# Reviewing a minibinder against a GIY-YIG domain-containing protein

The target, a GIY-YIG domain-containing protein from a viral metagenome: MNQNYIIYLLINSNHNKTYIGITNNQIRRIRQHNGEITGGAKYTTSNKQNGEWQYYGWIKSKDSILIKNRALSIEKKIKIKSKKSKGSPIERRINAINILLLENNDLEFMIYNH

The starting design, a helical minibinder of 73 residues: MSKKEIEKEQKKAQKKLLKQQKEQVKNLSEKEQKEFYKSLDKYKKKYGVKNFFDYVEAFSLALGEILIKKQNQ

The two are predicted to dock like this:
Amino acid sequence: MNQNYIIYLLINSNHNKTYIGITNNQIRRIRQHNGEITGGAKYTTSNKQNGEWQYYGWIKSKDSILIKNRALSIEKKIKIKSKKSKGSPIERRINAINILLLENNDLEFMIYNH
Amino acid sequence: MSKKEIEKEQKKAQKKLLKQQKEQVKNLSEKEQKEFYKSLDKYKKKYGVKNFFDYVEAFSLALGEILIKKQNQ
Repeated sequence: MNQNYIIYLLINSNHNKTYIGITNNQIRRIRQHNGEITGGAKYTTSNKQNGEWQYYGWIKSKDSILIKNRALSIEKKIKIKSKKSKGSPIERRINAINILLLENNDLEFMIYNH
Repeated sequence: MSKKEIEKEQKKAQKKLLKQQKEQVKNLSEKEQKEFYKSLDKYKKKYGVKNFFDYVEAFSLALGEILIKKQNQ
């Protein structure tokens, strides 16, 4: 079975911390990060005291599936580019994502809207 | 792809991203849209918008700020 991945961006409710990751199940993944079920990352679960985590947005393929290995590669590139960027945590993530999109025409970034 | 072809495809991708985000702004209430444009002006001043890339980045940050506030209400 082909699994379709996204690269997601989280922000905490205090807006001072971000997290970048990949998933094929957005609904379960945010619950994990907020400690509602097991499997959350140590960074997000240990930082829950600074406010609940929510999706800011995600990257997906426009017209095809995004396989896990490519999603992991993109995630790593975003993390590297973020470290080189200036500004607040979210500003660095947005800068890194926009640069990545210039390099990857088949990807798109969606800001999360409830 | 030549350098010019790459730049053309990059600009096309940025225009598509902006179009999608403009649709999200149109779906906001009038109050939320006013808040969005105020935030957009803030980010435009912060980055000193010099090109289309800077504008798209400021737009993304303003939209994300407003949508996050809406979600937390």

The site combines a helical stretch of the target, including I90, E91, I94, N95, N98, I99, L101 and L102, with strand residues such as Q54 to Y56 and E108 to I111, and nearby loops. All structures and binding outcomes here are computed, not measured. The starting design has no reliably modelled position on the target.

## Round 1: L67W

Binder L67, in helix 3, has no assignable contacts. With tryptophan, the design is predicted to bind more weakly. Its placement stays uncertain, so contacts cannot explain why.

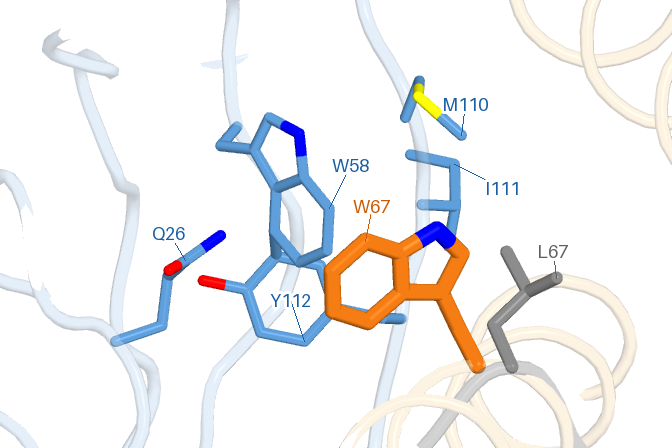
L67W near target W58, M110, I111 and Y112, with the old binder overlaid on the new pose, the old side chain gray, the new one orange and target residues blue. Each close-up shows one of several predicted models, with close polar atoms joined by dashes; the discussion ignores those that don't recur across predictions.

## Round 2: Q24F

Phenylalanine replaces binder Q24, a polar helix 1 residue with no known partner. Predicted affinity is lower, and no dependable binding mode emerges.

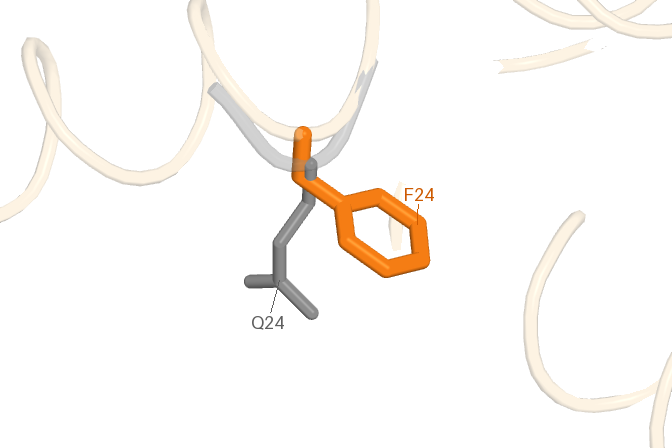
Q24F, with the old binder overlaid on the new pose and no target residue close enough to draw.

## Round 3: L63F

Binder L63 in helix 3, also without defined contacts, becomes aromatic. The result is expected to be a weaker binder, and its position remains unresolved.

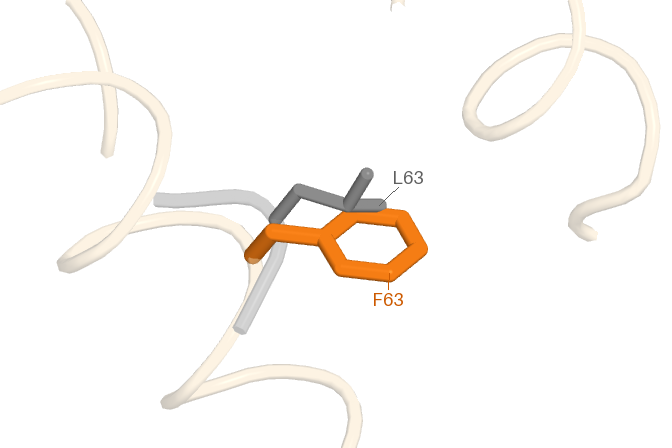
L63F, with the old binder superimposed and no target residue within drawing range.

## Round 4: Q24Y

Tyrosine takes the place of binder Q24, whose partners are still unknown. This design is predicted to bind more weakly and has no settled placement. Both aromatic replacements lose, perhaps because the position prefers a slimmer, polar side chain.

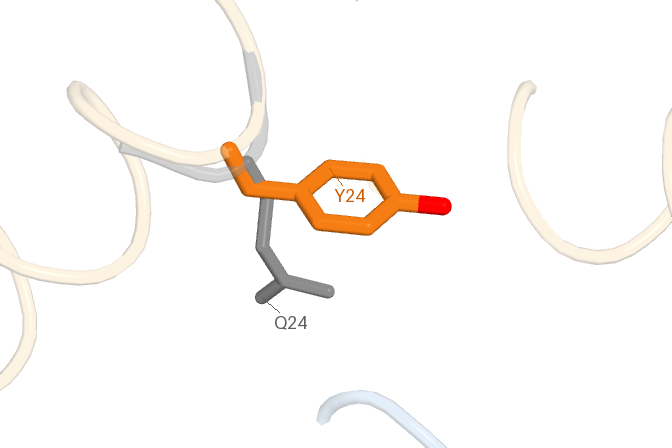
Q24Y, with the old binder superimposed and no target residue near enough to show.

## Round 5: G64P

Binder G64, in helix 3 with no established contacts, becomes proline. Predicted affinity falls, and docking stays uncertain. Proline lacks a backbone NH and may disrupt the helix.

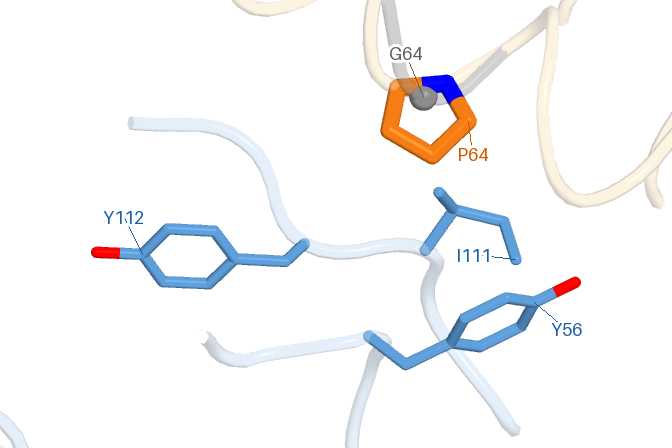
G64P near target Y56, I111 and Y112, with the old binder overlaid.

## Round 6: Q14N

This replacement shortens binder Q14, a helix 1 amide with no identified partner. The variant is expected to be a weaker binder, with no trustworthy interface to suggest a cause.

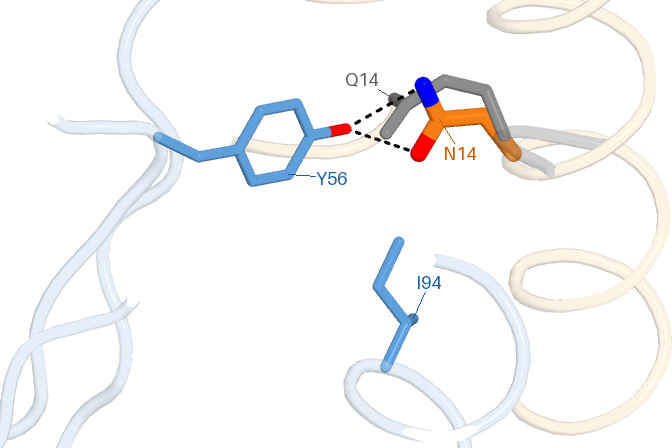
Q14N near target Y56 and I94, with the old binder overlaid.

## Round 7: Q10M

Binder Q10 in helix 1, likewise without known contacts, becomes nonpolar methionine. Predicted affinity is lower, and the complex is too uncertain to interpret. The starting sequence remains the best design so far.

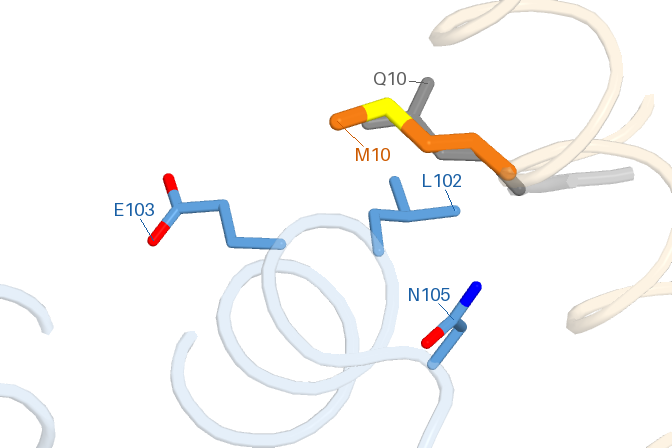
Q10M with target L102, E103 and N105.

## Round 8: Q71R

Arginine replaces binder Q71, which lies near the end of helix 3 without defined contacts. The design is predicted to bind far more tightly, and Q71R is carried forward. The binder now has a credible position, with R71 hydrogen bonding to the backbone of target Y55 and resting against Y112. Arginine's reach and flat, hydrogen-donating tip probably anchor this end of the helix.

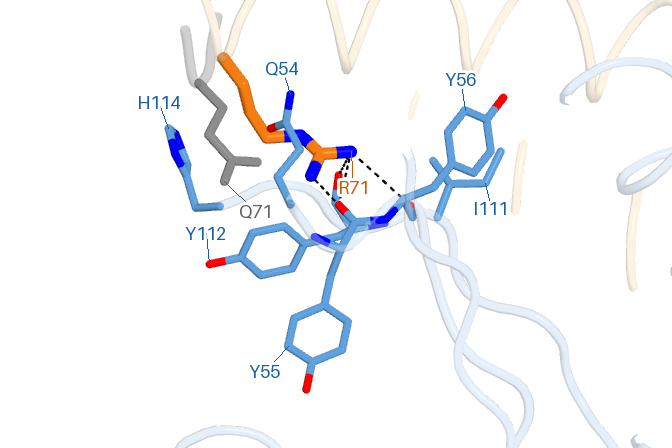
Q71R with target Q54, Y55, Y56 and Y112.

## Round 9: F53Q

Binder F53, in helix 3, lies against target N98, I99 and L102. With glutamine there, predicted affinity is much lower. Q53 keeps only the L102 contact, suggesting that an amide cannot cover this largely nonpolar patch as the ring does.

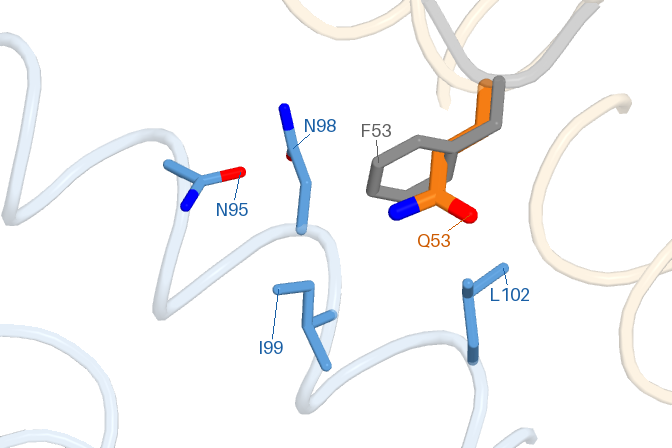
F53Q with target N95, N98, I99 and L102.

## Round 10: S60T

Binder S60, in helix 3, only grazes target Y56, I94, N98 and I111. The threonine variant is expected to be a stronger binder and is kept. T60 sits against target I94, its added methyl probably filling a small gap. Elsewhere, binder E57 gains a hydrogen bond to the target's N95 backbone, and binder I68 meets target Q54.

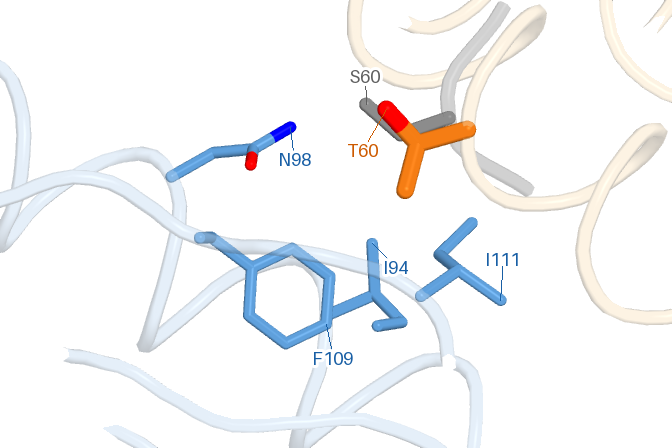
S60T with target I94, N98, F109 and I111.

## Round 11: G64A

Alanine adds a methyl to binder G64, which now lightly brushes target Y56 and I111. The design is predicted to bind far more weakly and loses its reliable placement. Alanine normally suits helices, so crowding is the likely cause, which also fits the proline result.

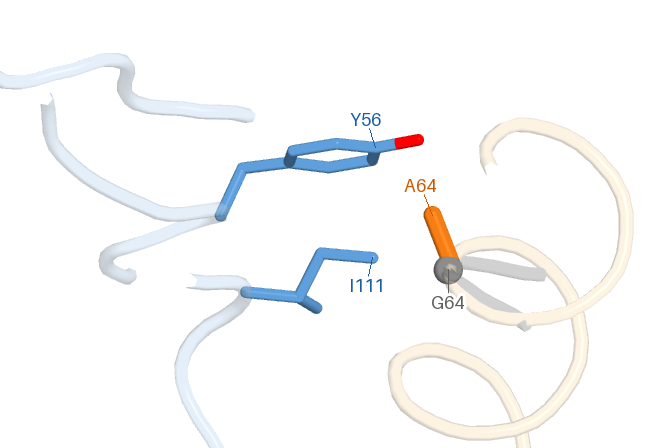
G64A with target Y56 and I111.

## Round 12: E57N

Binder E57, in helix 3, leans on target N95 and hydrogen bonds to its side chain and backbone. Predicted affinity is higher with asparagine, so E57N joins S60T+Q71R. N57 hydrogen bonds to target N95 and N98, while binder L67 gains contact with target N113. A short, neutral amide that both donates and accepts may match these asparagines better.

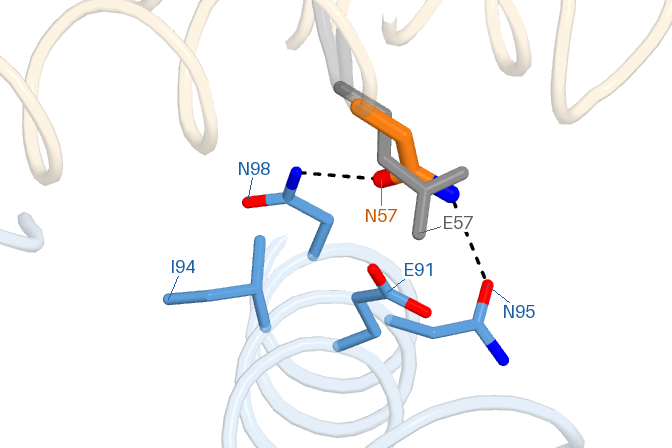
E57N with target E91, I94, N95 and N98.

## Round 13: F53K

Lysine replaces binder F53, the ring covering target N98, I99 and L102. The variant is expected to be a weaker binder than the best design so far. K53 hydrogen bonds to target N95, and binder L61 reaches target I90, but these gains apparently cannot repay the lost packing.

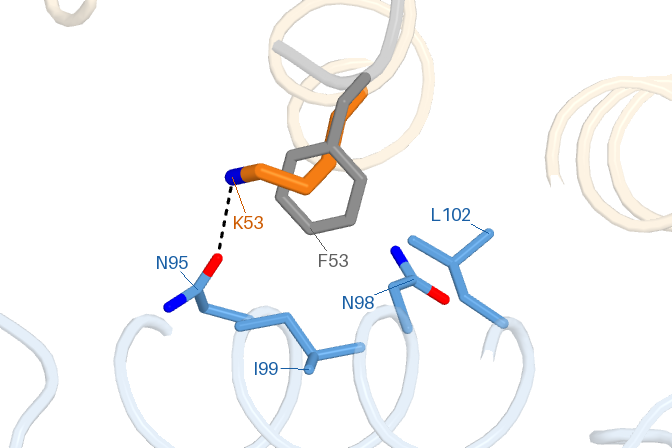
F53K with target N95, N98, I99 and L102.

## Round 14: A13I

Binder A13, in helix 1, makes only glancing contact with target L101. With isoleucine, the design is predicted to bind more tightly, and the replacement is retained. I13 nestles against target L102 and N105, plausibly burying surface that alanine cannot reach. Binder L61 also gains target I90, while binder I68 loses target Q54.

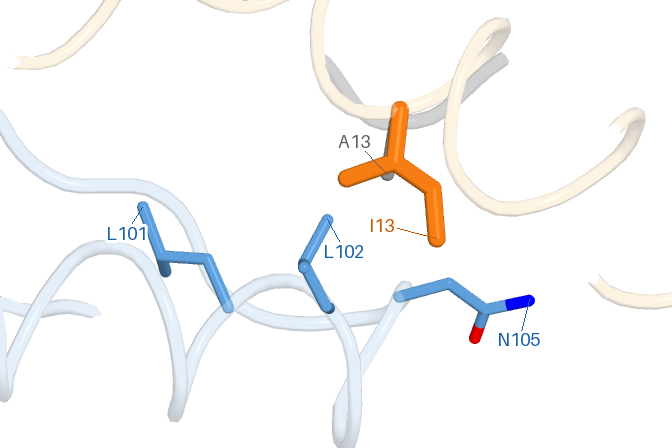
A13I with target L101, L102 and N105.

## Round 15: Q20R

Binder Q20, in helix 1, hydrogen bonds to the backbone of target F109 and touches M110. Arginine leaves predicted affinity about the same and is not adopted. R20 keeps the M110 contact but loses the hydrogen bond. Renewed contact between binder I68 and target Q54 may compensate.

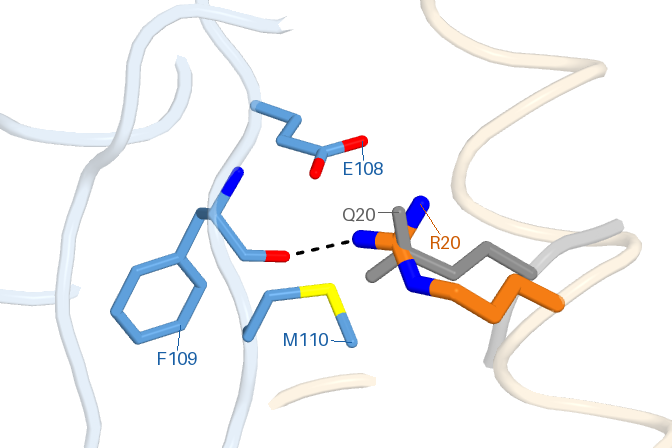
Q20R with target E108, F109 and M110.

## Round 16: K11D

Aspartate reverses the charge of binder K11, a helix 1 residue with no lasting target contact. The variant is predicted to bind about as tightly, so K11 stays. D11 also lacks a steady partner. Binder E9 gains a hydrogen bond to target N105, and binder I13 and I68 meet target L101 and Q54 respectively, without evident benefit.

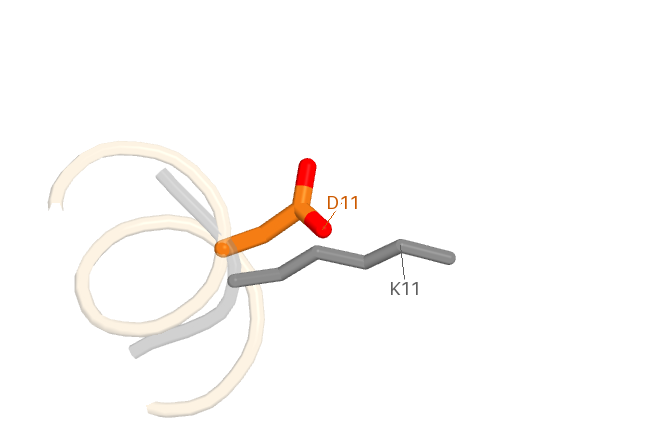
K11D, with no target residue close enough to draw.

## Round 17: F53L

Leucine puts a smaller hydrophobe in place of binder F53, which spans target N98, I99 and L102. Predicted affinity is lower, and F53 stays. L53 holds only I99, although binder N57 gains packing against target N95. Hydrophobicity alone seems insufficient without the ring's breadth.

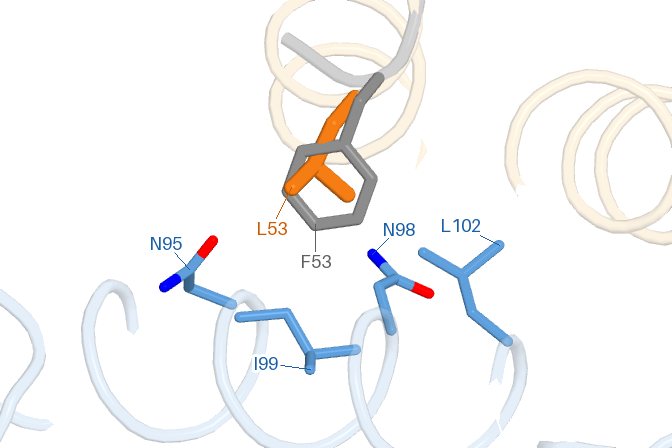
F53L with target N95, N98, I99 and L102.

## A13I+E57N+S60T+Q71R

The best design overall carries these four replacements and is predicted to bind far more tightly than the start, with a confidently modelled interface.

Its sequence: MSKKEIEKEQKKIQKKLLKQQKEQVKNLSEKEQKEFYKSLDKYKKKYGVKNFFDYVNAFTLALGEILIKKRNQ

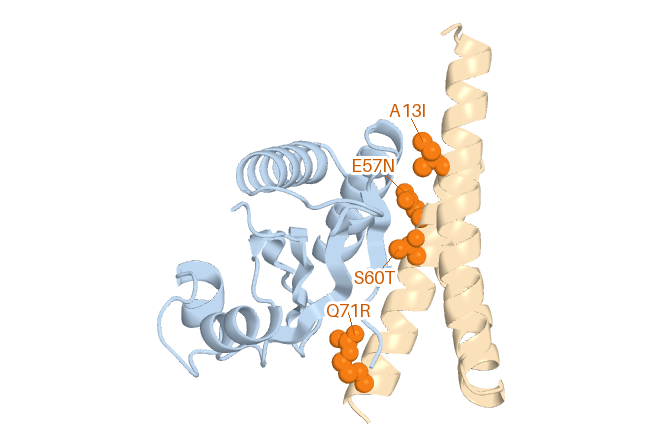
The whole complex, with the target pale blue, the binder pale orange and the side chains of A13I+E57N+S60T+Q71R as orange spheres.

## What this target wants from a binder

The predictions favor a binder whose helix 3 spans the target's helical and strand surfaces. At one end, arginine at binder position 71 hydrogen bonds to target Q54 and the backbones of Y55 and Y112. Along the target helix, the preferred binder residues are a broad aromatic ring at 53, a short amide at 57 for target N95 and N98, and a small branched side chain at 60 for target I94. Glycine at binder position 64 probably permits a close approach. Binder L61, L63, L67 and I68 supply the surrounding nonpolar packing.

In helix 1, the predictions favor a branched hydrophobe at 13, facing target L102 and N105. Binder Q20 and Q24 hydrogen bond to the target's strand backbone, though arginine is tolerated at 20.

The predictions disfavor glutamine, lysine or leucine at binder position 53, and alanine or proline at 64. Aromatics at 24, 63 and 67, like Q10M and Q14N, also lower predicted affinity, but that evidence comes from designs without a reliable placement and may not transfer to the final interface.